Nanobody designs against HypA

The target is the hydrogenase maturation factor HypA, from Pseudomonadota: MHELSLCQDVIEQLTALAEQHGAAAVGKVTVRVGALSGVEPVLLEHAFLSARTATVADQADFQTEWVPPRVRCRACGTEAEVVPNDLRCPACLSHETDLTRGDELMLASVELLVPDHGPPAAATDHLHVKRGH

The starting nanobody, numbered sequentially along its chain, is: QVQLQESGGGLVQPGGSLRLSCAASGSISDFEGMGWYRQDPGKGRELVALITRGGSTNYAGSVKGRFTISRDNAKNTVYLEMSSLKPEDTAVYYCNANKGVILLVGNGFWGQGTQVTVSS

Computed backbone of the complex, before any changes:
């Protein structure tokens, strides 16, 4: 998966969020990057800096959150953090594990910059609205 | 192109439970993620729960511990088990199937929505 095409998709969704909330710009973007996503945070950052130009995100700060893999064992029920190259249950060494975290690639949070004179904006766990001067 | 059909919404008392289903017209293993979003009138869609191709799950803080997302690839269906329902869970719930970055507003294919109402 190409980091540039991922960032173009991110920019498209940031544009939609900004339009939906009447925002003038995106101030900050945090992307959650799973260790098993196949995406390297540094390469994603470079691609974002290239893709953001002349968009609503042109001046946005970009951050990543790293997510190590986590499994649940079907044999013994253990839930544990594991390493990308060994997804066995650390308690019983079974290969019968289900991934519970670590392959995601998602927008963890977005900060939108809205004009001072708009209606009050609601915030959620993932969406922050900041009024600018 | 895929079509998504939600079902299982309805009226329930506070503390009650519902199971939402999202049936897909094609294989759900082809998507990077599937999820449930909800929308109050006049507001944007909020991510509720997400399941990735590999089985990882993510939940909004307001529903963690009460809702469980799951999928059945053989039936091409994603489920949302909702328990301990509260009036603030009242919303239209939408299913989304995403091929790109898994996102707050969703990207890809959407169902038409199912109403969940939690009221005395």
């Amino acid at each position: 998966m190409h980091e540039l095409s991922l960032c173009q998709d991110v920019i498209e969704q940031l544009t939609a969020l900004a339009e939906q909330h009447g925002a003038a710009a995106v101030g900050k973007v945090t992307v959650r990057v799973g260790a098993l996503s196949g995406v390297e945070p540094v390469l994603l950052e470079h691609a974002f800096l290239s893709a953001r130009t002349a968009t609503v995100a042109d001046q946005a700060d970009f951050q990543t959150e790293w997510v190590p893999p986590r499994v649940r064992c079907r044999a013994c029920g253990t839930e544990a953090e594991v390493v990308p190259n060994d997804l066995r249950c650390p308690a019983c060494l079974s290969h019968e594990t289900d991934l519970t975290r670590g392959d995601e690639l998602m927008l963890a949070s977005v900060e939108l910059l809205v004009p001072d004179h708009g209606p009050p904006a609601a915030a959620t766990d993932h969406l922050h609205v900041k009024r600018g001067h | 192109q895929v079509q998504l059909q939600e079902s299982g919404g309805g009226l329930v008392q506070p503390g009650g439970s519902l199971r939402l289903s999202c049936a897909a017209s094609g294989s759900i293993s082809d998507f990077e993620g599937m999820g449930w979003y909800r929308q109050d009138p006049g507001k944007g869609r909020e991510l509720v729960a997400l399941i990735t191709r590999g089985g990882s799950t993510n939940y909004a803080g307001s529903v963690k511990g009460r809702f469980t997302i799951s999928r059945d690839n053989a039936k091409n269906t994603v489920y949302l088990e909702m328990s301990s329902l509260k009036p603030e869970d009242t919303a239209v719930y939408y299913c989304n199937a995403n091929k790109g970055v898994i996102l707050l507003v969703g990207n890809g294919f959407w169902g038409q929505g199912t109403q969940v109402t939690v009221s005395s």

All structures and outcomes here are computed, and none has been measured in an experiment.

Design 1. The starting nanobody, our first template, receives T52R/N58M/N107Y. In CDR2, T52 hydrogen-bonds to target D103 and rests against D103 and E104, while N58 lies on target M106. In CDR3, N107 touches target Q13. The design scores far below the template. It cannot be placed reliably on HypA, and no single substitution can be blamed.

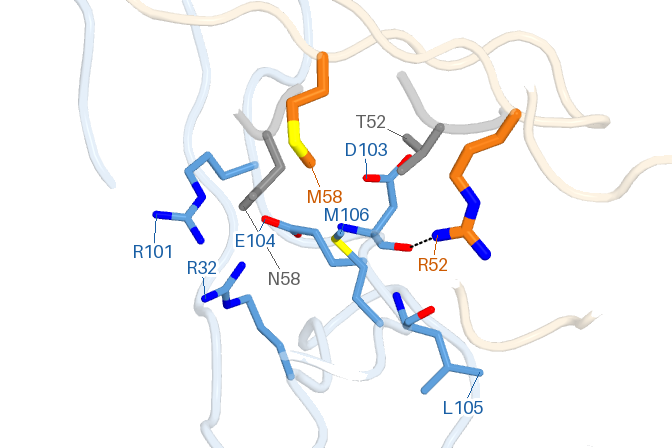
T52R and N58M near target R32, D103, E104 and M106, with old side chains gray, new ones orange and target residues blue. The close-ups each come from a single predicted structure, whose polar contacts are dashed; a bond that most other predictions lack is treated as absent in the text.

Design 2. T52E alone replaces the threonine that hydrogen-bonds to target D103. This is a much poorer predicted binder, with no dependable binding geometry. Glutamate probably puts negative charge too close to the acidic D103 and E104, where a small hydroxyl group fits well.

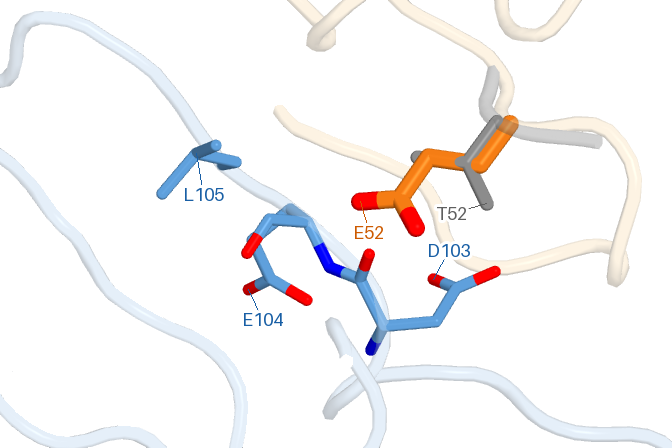
T52E, laid onto the template's pose, beside target D103, E104 and L105.

Design 3. G55S/I102M/L104G alters both loops. G55 in CDR2 grazes target L99, T100 and D103. In CDR3, I102 sits against target M106, and L104 against target L107 and H126. The combination is expected to enhance affinity and becomes the template. M102 now reaches target V10, V31 and L105 as well as M106, whereas S55 and G104 make only slight contact. Elsewhere, binder N58 gains a hydrogen bond to target E104, binder V105 meets target L107, and framework E46 meets target T124. A flexible methionine filling a hydrophobic patch is a plausible explanation, but its contribution is not isolated.

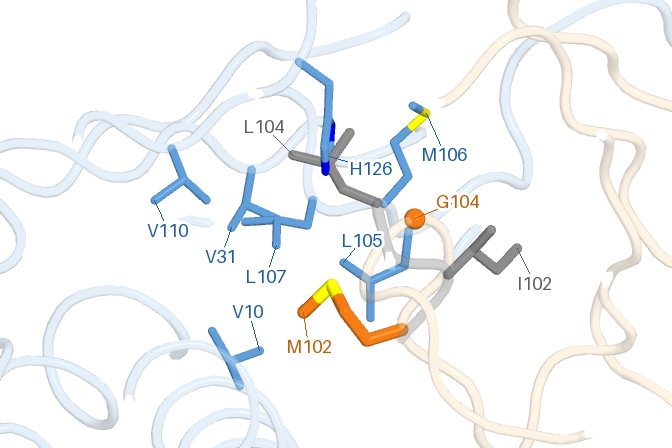
I102M and L104G among target V10, V31, L105, M106, L107 and H126.

Design 4. Next comes N58R/M102V/L103F. In the new template, N58 hydrogen-bonds to target R32 and E104, and M102 occupies the hydrophobic patch. Binder L103 pairs backbone to backbone with target L105 and L107 and leans on M106. Predicted binding falls far below the template's, and the model finds no convincing complex. Arginine may be repelled by R32, and valine may be too short for the patch, but these effects cannot be separated from that of L103F.

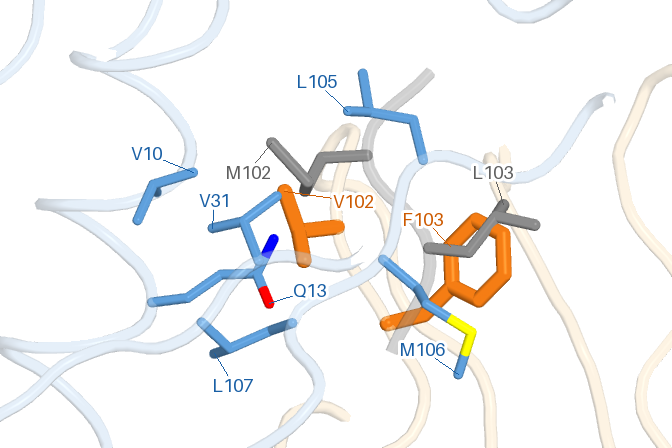
M102V and L103F near target V10, V31, L105, M106 and L107.

Design 5. N58I on its own changes the residue that bridges target R32 and E104 above M106. It is expected to reduce affinity sharply, and the nanobody's placement becomes uncertain. An amide can both donate and accept hydrogen bonds, so it suits this oppositely charged pair. Isoleucine can do neither, which likely explains the loss.

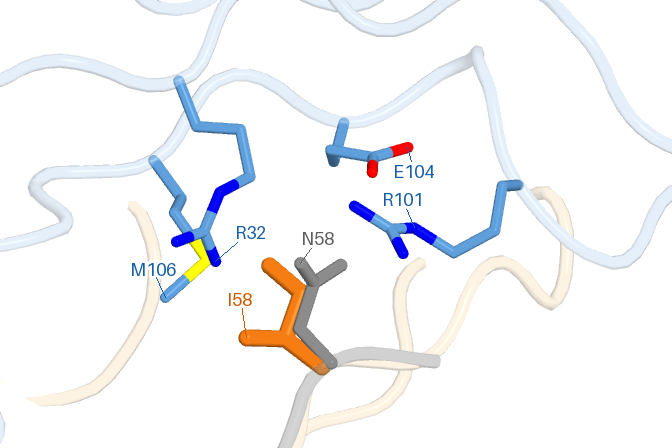
N58I, laid onto the template's pose, with target R32, E104 and M106.

Design 6. N107Y puts an aromatic ring in CDR3, where the asparagine now only brushes target Q13. The result is a far poorer predicted binder without a trustworthy pose. So slight an original contact does not explain a drop this large.

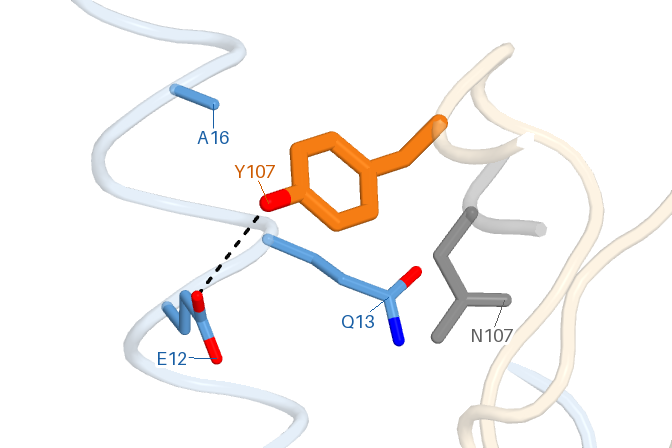
N107Y beside target E12, Q13 and A16.

Design 7. S55G restores the original CDR2 glycine in place of a serine that lightly touches target L99 and D103. This design scores above the template and replaces it, carrying I102M/L104G forward. G55 adds only a glancing contact with target T100, so the benefit may come from glycine's backbone freedom in the turn. The comparison also suggests that the gain in design 3 came from the CDR3 pair.

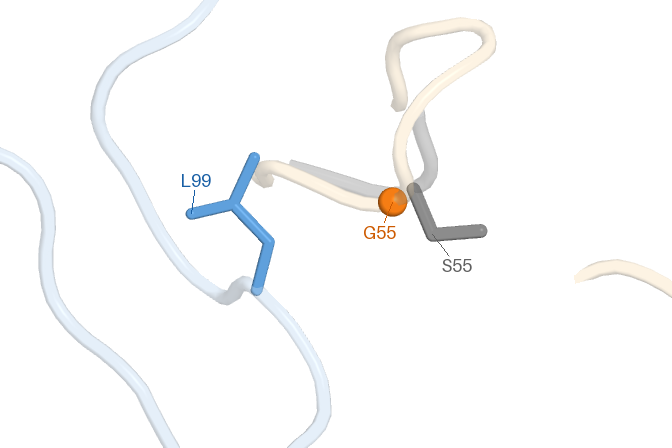
S55G next to target L99.

Design 8. G54N/T57F/L103V changes residues that all bind through their backbones: G54 to target D103, T57 to target T100, and L103 to target L105 and L107. The design scores far below the template and yields no reliable complex. New side chains can disturb backbone bonds by changing a loop's shape, though the cause here is unresolved.

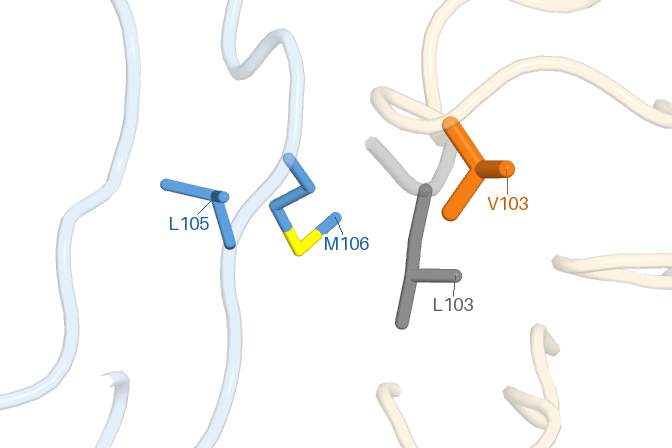
L103V beside target L105 and M106.

Design 9. In T52G/S56R/L103F, the first two substitutions replace hydroxyl-bearing residues that hydrogen-bond to target D103. S56 also bonds to the backbone of target R101 and G102, and L103 lies along the target strand at M106. A large reduction in affinity is predicted, with the pose left undetermined. Losing both hydroxyls near D103 is a reasonable suspect, but L103F could contribute too.

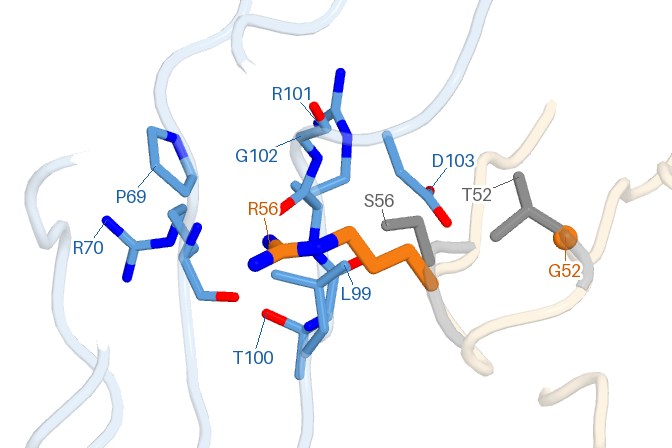
S56R and T52G, laid onto the template's pose, near target T100, R101, G102 and D103.

Design 10. V101K swaps a CDR3 valine that contacts target L6 for a long, positively charged residue. It is a better predicted binder and becomes the template. K101 lies against target H2 instead, near the start of the same helix. Lysine may suit this site because its chain can pack while its charged tip stays in water. No salt bridge appears in the model.

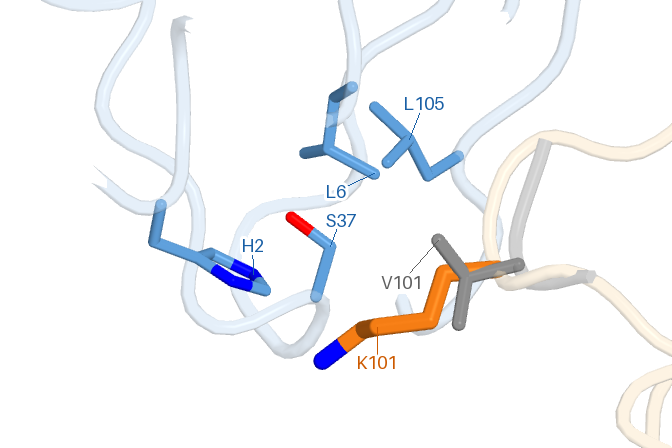
V101K with target H2, L6, S37 and L105.

Design 11. S56W replaces the serine that hydrogen-bonds to target R101, G102 and D103 with the largest side chain. The design scores far below the template. W56 lies against target R32, R101 and M106, but the nanobody shifts, and binder T52 loses its hold on D103 and E104. The added packing apparently cannot make up for the disrupted polar network.

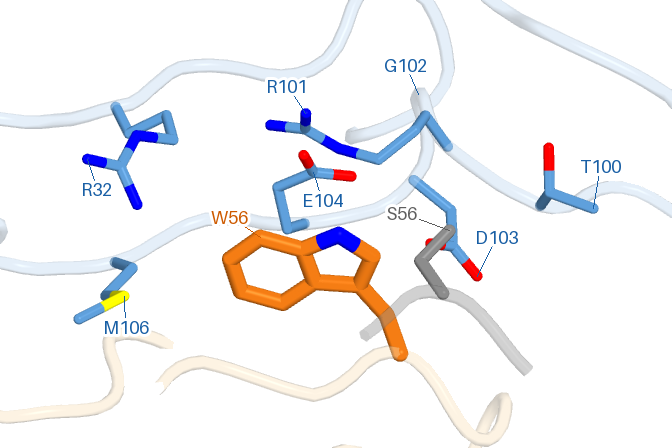
S56W among target R32, R101, D103, E104 and M106.

Design 12. L50E/S56G/N58R changes three CDR2 residues. L50 rests on target M106, S56 bonds to the target's R101–D103 segment, and N58 bridges target R32 and E104. This is a far poorer predicted binder, which the model cannot dock with confidence. A new charge beside M106, a missing hydroxyl and an arginine near R32 could each be responsible.

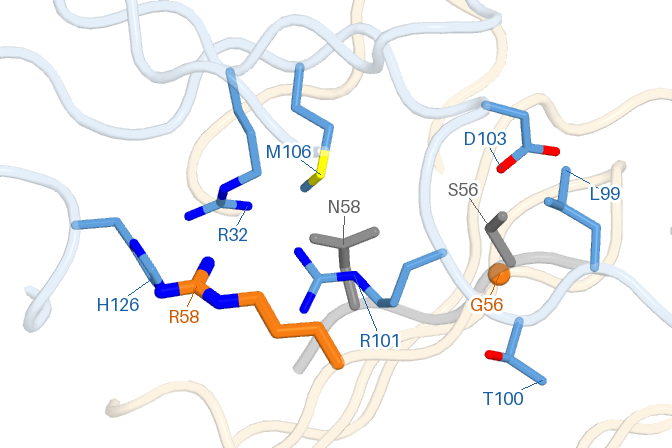
N58R and S56G near target R32, R101, D103 and M106.

Design 13. T57L changes the CDR2 residue whose backbone pairs with that of target T100. It scores about level with the template, which is retained. L57 keeps the backbone bond, while other contacts rearrange. For example, binder S56 trades a bond to the backbone of target R101 for one to that of D103, and binder L50 leaves target M106. The backbone seems to matter more than the side chain at position 57.

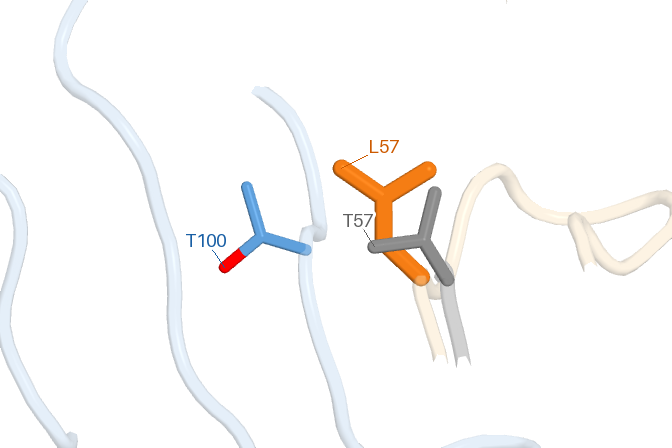
T57L beside target T100.

Design 14. S56P puts a proline in place of the serine bonded to target R101, G102 and D103. The substitution is expected to reduce affinity. P56 sits against target L99, T100, R101 and D103 but forms no hydrogen bonds. Binder T57 also loses its backbone bond to target T100, and binder N58 its bond to target E104. Proline lacks both a hydroxyl and a backbone NH, and its rigidity probably disturbs its neighbors.

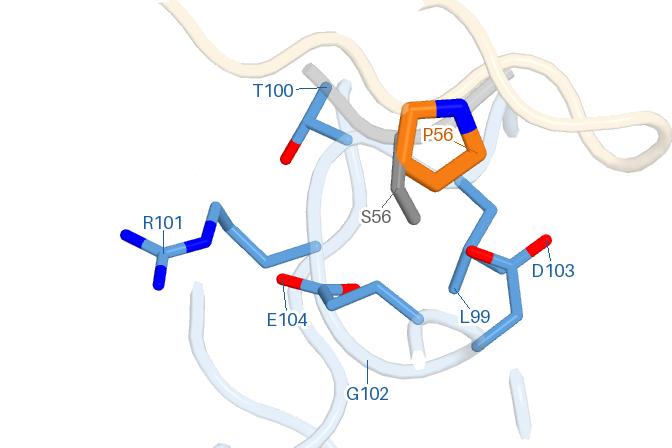
S56P against target L99, T100, R101 and D103.

Design 15. G54F/S56G/N107F alters two CDR2 residues that hydrogen-bond to target D103, along with the CDR3 asparagine that skims target Q13. The design scores far below the template. F107 does settle against Q13, but F54 and G56 make only faint contact, and framework S62 loses its backbone bond to target D125. The weakened CDR2 network is the likeliest cause, although no substitution is isolated.

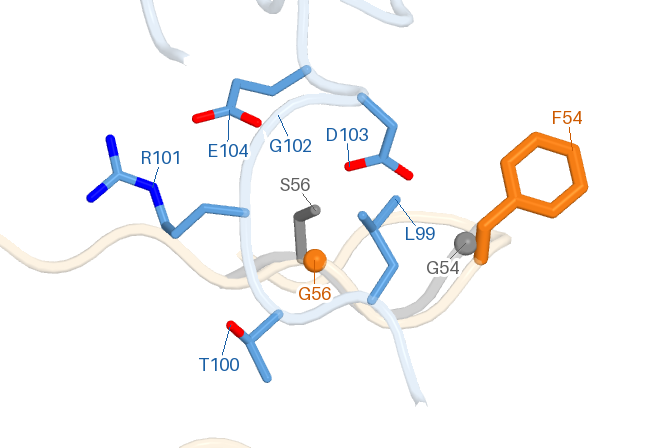
S56G and G54F near target L99, T100, R101 and D103.

Design 16. S56E introduces a carboxylate where serine bonds to target D103 and the neighboring backbone. Predicted affinity drops steeply, and no reliable pose emerges. Repulsion from D103 may add to the problem shared with tryptophan and proline: none of them supplies serine's small hydroxyl.

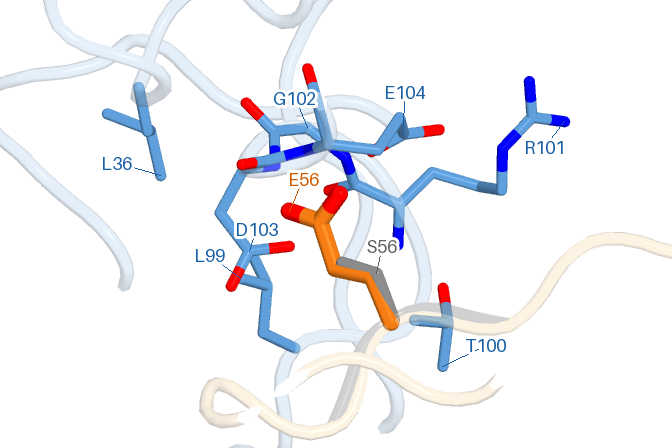
S56E, laid onto the template's pose, near target R101, G102, D103 and E104.

The best design overall is design 10, which carries V101K/I102M/L104G and is a far better predicted binder than the starting nanobody. Its modelled interface is confident, and its sequence is: QVQLQESGGGLVQPGGSLRLSCAASGSISDFEGMGWYRQDPGKGRELVALITRGGSTNYAGSVKGRFTISRDNAKNTVYLEMSSLKPEDTAVYYCNANKGKMLGVGNGFWGQGTQVTVSS

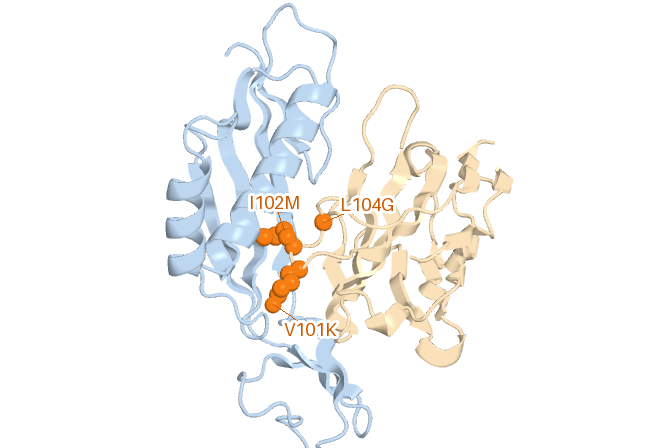
The final complex, with HypA pale blue, the nanobody pale orange and the side chains that differ from the start as orange spheres.

The predictions favor a binder that grips the target's T100–L107 stretch with both loops. In CDR2, they favor small hydroxyl side chains at T52 and S56 facing target D103, an amide at N58 between target R32 and E104, and glycine at 55. Position 57 accepts threonine or leucine with its backbone bond intact. L50, G54 and L103 also make interface contacts and seem best kept, though each was changed only in combination.

In CDR3, the predictions favor lysine at 101 beside target H2. They also favor methionine at 102, reaching the hydrophobic patch of target V10, V31, L105 and M106, together with glycine at 104, a pair never tested separately. They argue against acidic residues at binder positions 52 and 56, tryptophan or proline at 56, isoleucine at 58 and tyrosine at 107.